An arginine on a surface loop marked this site on Ibp1, a Cdc25 phosphatase from Zoopagomycota. The starting design, a minibinder of three helices and 66 residues, hydrogen-bonded to that arginine through the backbone around the turn between its first two helices.

Target sequence: MASFISAQELAQLVRDPTKTAGTDYLVVDVRDSDFAVGHIPGALNVPAHDMYAKAGSIIDTYSHVPLVVFHCMLSQQRGPKAARIYKETVDGRLKVSAPNDPLFAQSVRVLDRGFGGWVDSFLKTEPNLISNFDQEMWDTL

Starting binder: SLSPDEQFKREITRRQAALLRRARARGPSDAGREAYWRDAQALREDLLRKAEAYPPSLATQIEKTT

Predicted structure:
Amino acid sequence: MASFISAQELAQLVRDPTKTAGTDYLVVDVRDSDFAVGHIPGALNVPAHDMYAKAGSIIDTYSHVPLVVFHCMLSQQRGPKAARIYKETVDGRLKVSAPNDPLFAQSVRVLDRGFGGWVDSFLKTEPNLISNFDQEMWDTL
Amino acid sequence: SLSPDEQFKREITRRQAALLRRARARGPSDAGREAYWRDAQALREDLLRKAEAYPPSLATQIEKTT
């Protein structure tokens, strides 16, 4: 099972102007239609039902990124499943990789309480930590 | 006025929001995370049971948000 990261810990990276999504960390948001209500800045949207097909390409693009964080709306079902699929794919790649492959050092985590927890934590006090937020859609989800 | 389907849809949203507020009050500790997982699972099961009285799209909404 992938370990968890809190919203407070992840926000330290997201608000840090010296850190870049896709380089220093990667957020993989596995929501589908519920992605449209808003998202973490710089998040890559890969719906959970596509994860078996997409895990390899994520690894190919982001193997040097030291932290990959998966999440869905509540991180109860879809997020943890997607992280497990990704981690299994990583483990398969590492069986045939050179010992110095940076993928060995990559941490895979799940955002505790998902995007819902992120909004609850930051919408009021740090709204810039939420991209494209649609309050009306949020209130009717 | 709200139809019964719309009232239930709002209940789903309201109870998930309350779940998250209680989780934030507990904090990010290992015990808080475990409590969140239990509470979230219990809420999901309760909402899915209630959703049997409503169109299938509402059960789909519950499944998509977890």

None of these binders was made or assayed, so every structure and every effect on binding is a prediction.

The arginine was the target's R113. Elsewhere, binder helix 1 lay against target L74, G116 and D120, helix 2 met F4 and Q76, and the binder's tail ran along the target loop from M73 to R78. Each variant was built from the best design so far, called the working design, and compared with it.

With G27->E, the modelled complex seemed more loosely bound. Binder G27, in the loop after helix 1, had made a backbone hydrogen bond to target R113. The variant could not be placed reliably on the target, but glycine allows backbone angles that strain other residues, so glutamate may have distorted the turn.

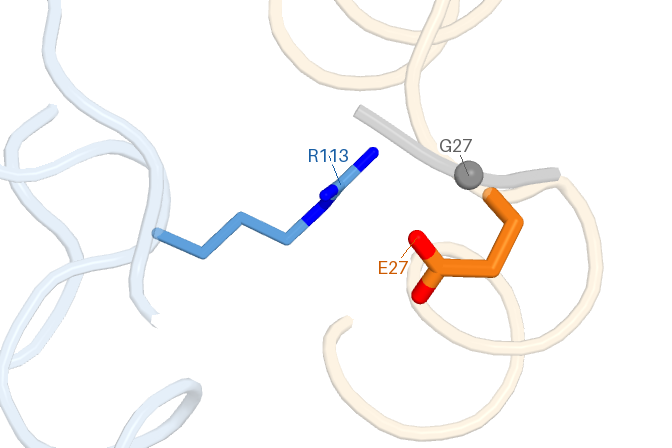
G27->E beside target R113, with the old side chain in gray, the new one in orange and target residues in blue. Throughout, dashed lines are the polar contacts of just the one model drawn; the text follows the consensus of the predictions, so the two can differ.

T65->D seemed to diminish predicted affinity. On binder helix 3, T65 had rested against target M73, and the aspartate variant gave no trustworthy structure. A carboxylate is costly to strip of water, and it probably suited the neighboring methionine poorly.

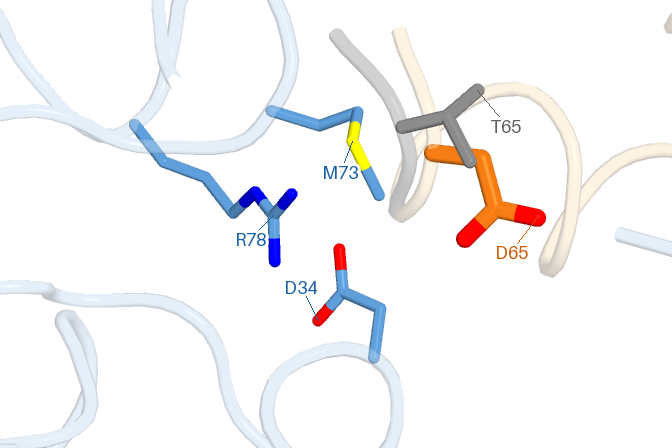
T65->D, laid onto the working design's pose, with target D34, M73 and R78.

Versus the working design, R24->H was predicted to bind worse. R24 on binder helix 1 had lain against target D120 and formed a salt bridge with it. Histidine is shorter and mostly neutral, so loss of that pairing is a likely cause, although the variant's position was uncertain.

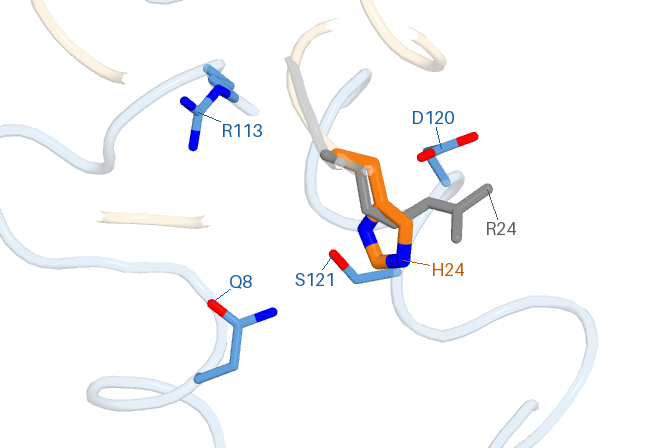
R24->H with target Q8, R113, D120 and S121.

Consider R21->M with R33->E, which together tended to worsen computed binding. Binder R21 on helix 1 had only grazed target D120, whereas R33 on helix 2 had packed against target F4 and D112. Glutamate might repel D112, but without a dependable structure or either edit alone, the blame could not be assigned.

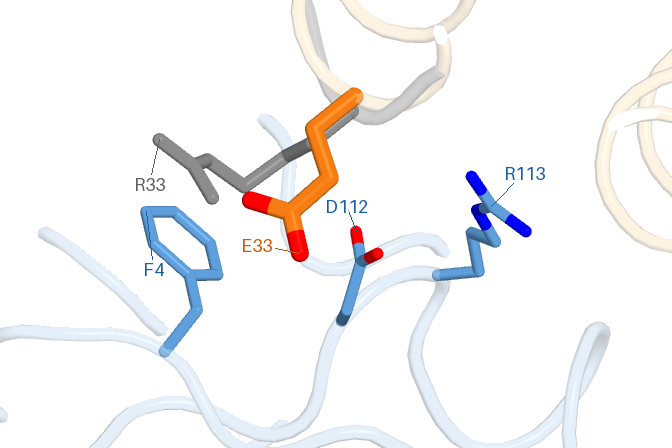
R33->E, laid onto the working design's pose, with target F4, D112 and R113.

What happened to predicted binding with T13->R was that it rose sharply. T13 on binder helix 1 had hydrogen-bonded to the backbone of L141, the last residue of the target chain. Arginine bonded to the backbone of target D139 instead and lay against both D139 and L141, while binder W37 lost contact with target F4. The longer side chain probably helped by offering a packing surface as well as a hydrogen-bond donor. This variant became the working design.

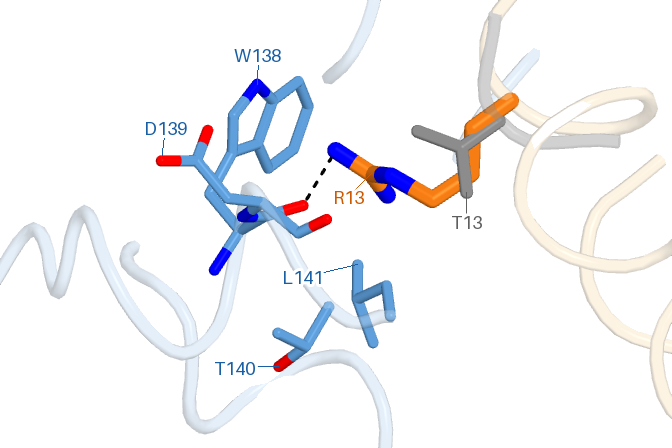
T13->R with target W138, D139, T140 and L141.

So, L20->D plus A23->V versus the working design: the variant was predicted to bind far more weakly. On binder helix 1, L20 had covered target L74, G116 and D120, while A23 had nestled against R113 and hydrogen-bonded to it through the backbone. No reliable arrangement emerged. An acid between a leucine and another acid, or a branched side chain crowding R113, could each have done harm.

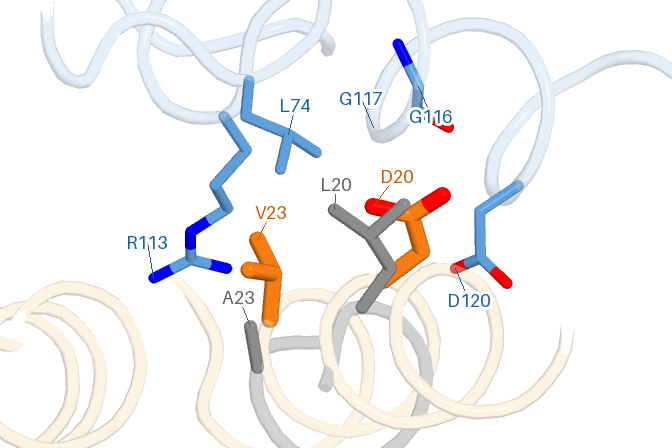
L20->D and A23->V, laid onto the working design's pose, with target L74, R113, G116, G117 and D120.

With K9->I, the computed complex seemed less tightly held. K9 on binder helix 1 had just brushed target L141, and isoleucine made similarly faint contact with T140 and L141. These contacts did not explain the decline.

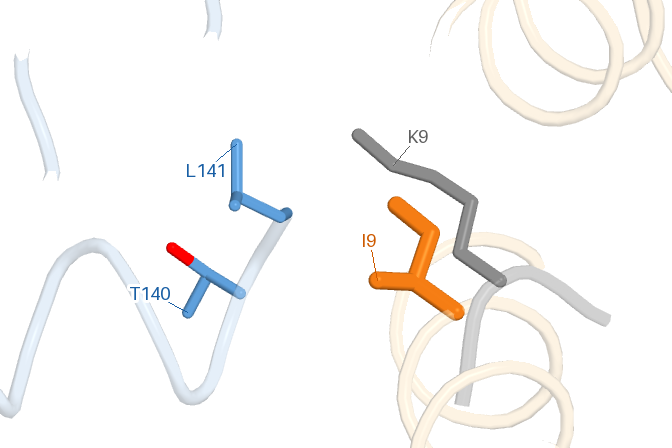
K9->I with target T140 and L141.

L20->S with P28->N seemed to diminish expected affinity greatly. Binder L20 had sat on target L74, G116 and D120, whereas loop residue P28 had only skimmed S6, Q8 and R113. The variant's placement was unresolved. Serine would remove most of leucine's nonpolar surface, though losing proline might also have loosened the turn.

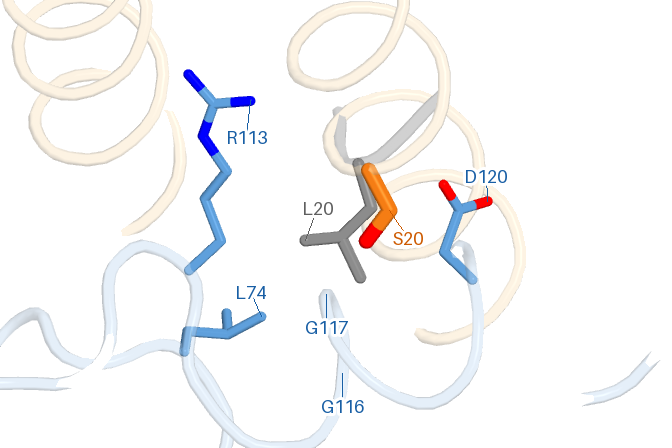
L20->S, laid onto the working design's pose, with target L74, R113, G116, G117 and D120.

Against the working design, Q41->T with T66->Q bound far worse in the prediction. Q41 on binder helix 2 had scarcely reached target Q76, while the terminal T66 had paired its backbone with those of target Q76 and Q77. That pairing may have been disturbed, but there was no credible structure to check, and neither edit was tried alone.

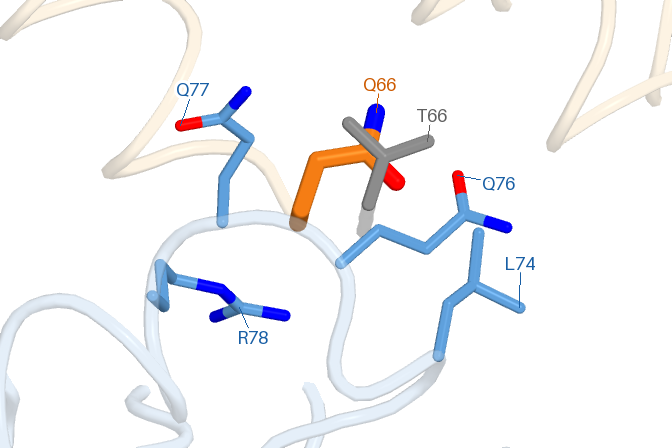
T66->Q with target L74, Q76, Q77 and R78.

Consider A23->Q, which worsened modelled binding severely. Binder A23 had fitted against target R113, with its backbone hydrogen-bonded to that residue. The glutamine variant found no well-defined position. Like the earlier variant containing valine here, it suggested that such a close approach left little room for a larger side chain.

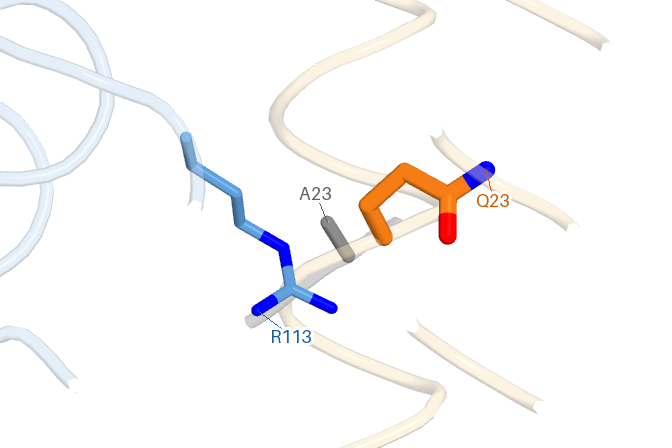
A23->Q with target R113.

As for W37->H, predicted binding went up. W37 on binder helix 2 had packed against target Q76 and P80, whereas histidine hydrogen-bonded to Q76. Binder Y36 also came to rest on Q76, although T66 lost its backbone bond to target Q77. A smaller, more polar ring apparently made a better partner for the glutamine. The working design now carried H37 along with R13.

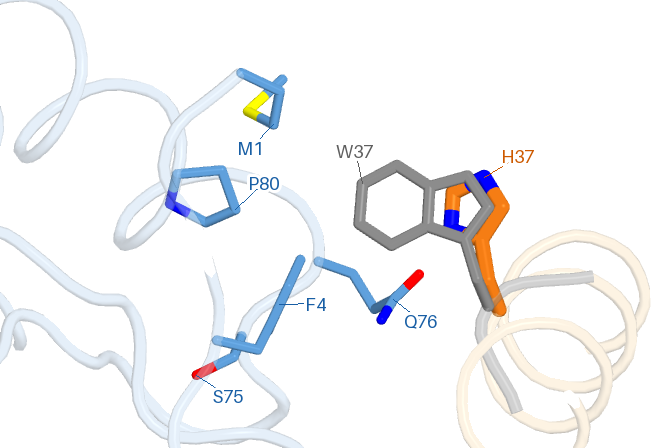
W37->H with target M1, F4, S75, Q76 and P80.

So, L20->F plus H37->N versus the working design: the variant was computed to bind much more weakly. Binder L20 had contacted target L74, G116 and D120, and H37 had bonded to Q76, but their replacements could not be located with confidence. Phenylalanine may have been too bulky, or asparagine too short. Every replacement of L20 had now fared badly, though always alongside another edit.

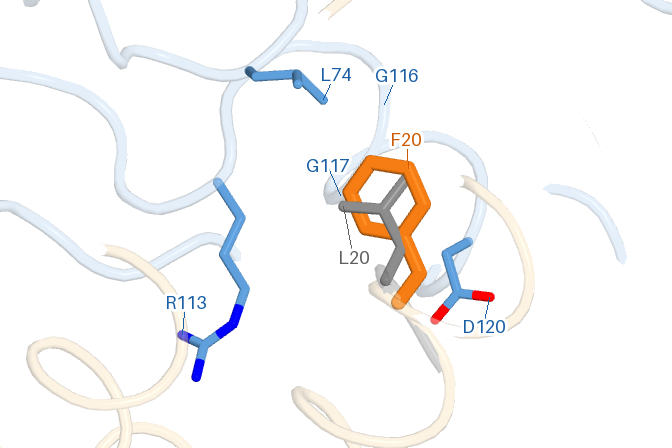
L20->F with target L74, R113, G116, G117 and D120.

With G32->I, the modelled complex seemed far more loosely bound. At this position on binder helix 2, both glycine and isoleucine touched target R113 only lightly. The changes lay elsewhere: binder G27 lost its backbone bond to R113 and Y36 came off target Q76, while binder L20 gained contact with R113 and H37 with target F4. The added bulk probably shifted the turn, at a cost that the new packing did not repay.

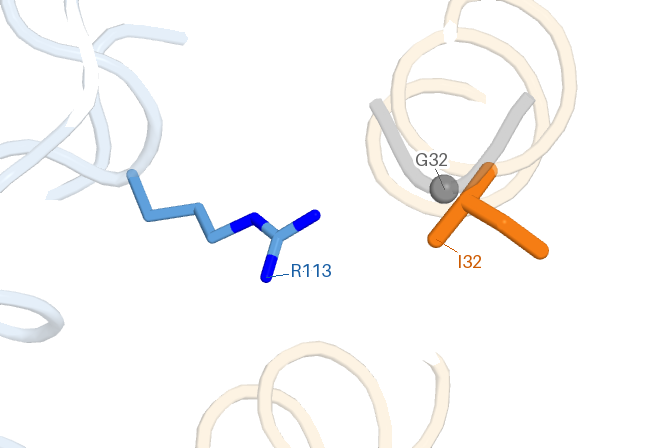
G32->I with target R113.

T65->F with T66->Y seemed to enhance predicted affinity greatly. In the working design, binder T65 had made only glancing contacts, and T66 had leaned on target L74. F65 packed against target M73, L74 and L141 and formed a backbone-to-backbone hydrogen bond with L74. Y66 lay across target L74, Q76 and Q77, pairing its backbone with those of Q76, Q77 and R78. Binder Q41 also gained a hydrogen bond to Q76, while Y36 and R44 lost their packing on Q76 and Q77, respectively.

The rings plausibly buried nonpolar surface and held the tail where its backbone could pair with the target loop. Their separate shares were unknown, and both edits passed into the working design.

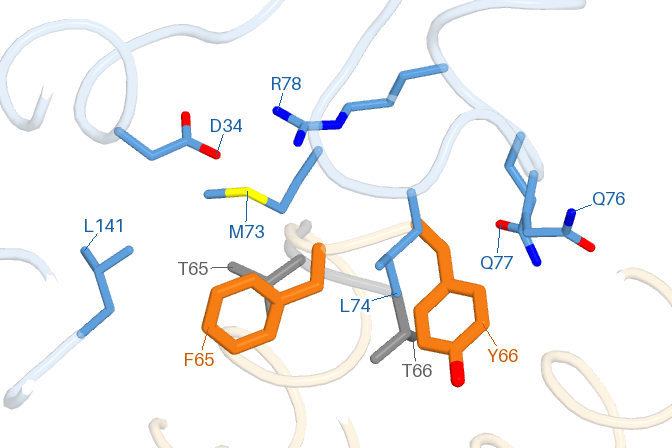
T65->F and T66->Y with target D34, M73, L74, Q76, Q77, R78 and L141.

Versus the working design, Q16->M with E63->S was expected to bind about equally well. On binder helix 1, methionine turned a light touch on target L74 into real packing. On helix 3, serine gave up glutamate's marginal contact with target Q77. Binder R13, by then bonded to the backbone of target W138, switched to that of D139 and packed against D139 and T140, while K64 lost a hydrogen bond to target S33. Gains and losses may have cancelled, and neither edit was kept.

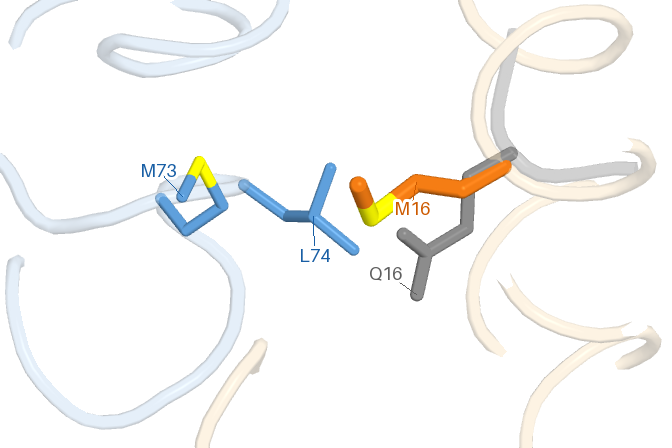
Q16->M with target M73 and L74.

Consider Q61->Y, which tended to leave computed binding alone. On binder helix 3, tyrosine preserved glutamine's hydrogen bond to the backbone of target L141 and added packing there. Binder R13 again moved its bond from target W138 to D139 and met T140, but the backbone bond that G32 was then making to target R113 disappeared. The larger ring brought no evident net benefit, so Q61 stayed.

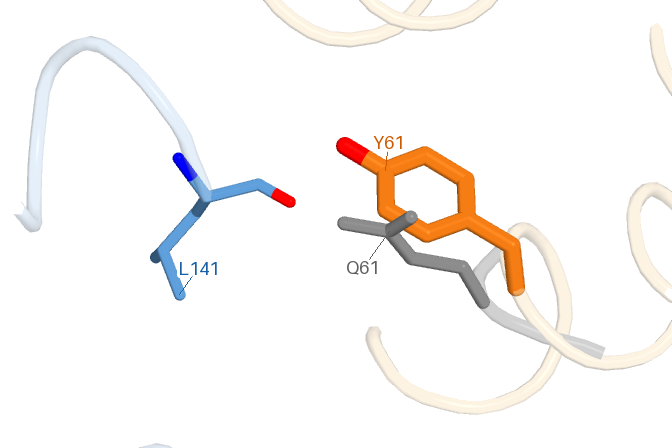
Q61->Y with target L141.

The best design overall carried T13->R, W37->H, T65->F and T66->Y. It was predicted to bind far better than the start, and its interface was modelled with confidence.

Final binder: SLSPDEQFKREIRRRQAALLRRARARGPSDAGREAYHRDAQALREDLLRKAEAYPPSLATQIEKFY

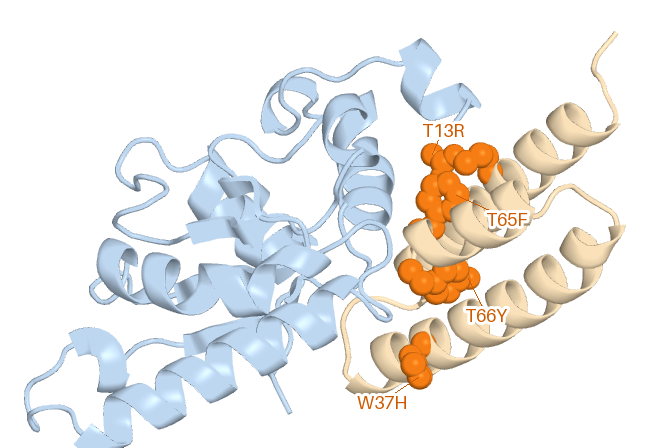
The whole final complex, with the target in pale blue, the binder in pale orange and side chains that differ from the start as orange spheres.

The predictions favored a binder that engaged the target's M73 to R78 loop with both side chains and backbone. That meant aromatic residues at binder positions 65 and 66, taken as a pair, and a histidine at 37 to hydrogen-bond to target Q76. Along helix 1, they favored arginine at 13 to reach the end of the target chain, arginine at 24 to pair with target D120 and, on the evidence of paired edits, leucine at 20 over target L74 and G116.

Around target R113, they favored small residues that let the binder's backbone come close, with alanine at 23 and glycine at 27 and 32. They disfavored added bulk there, aspartate at 65, isoleucine at 9 and, less certainly, acids at 20 and 33.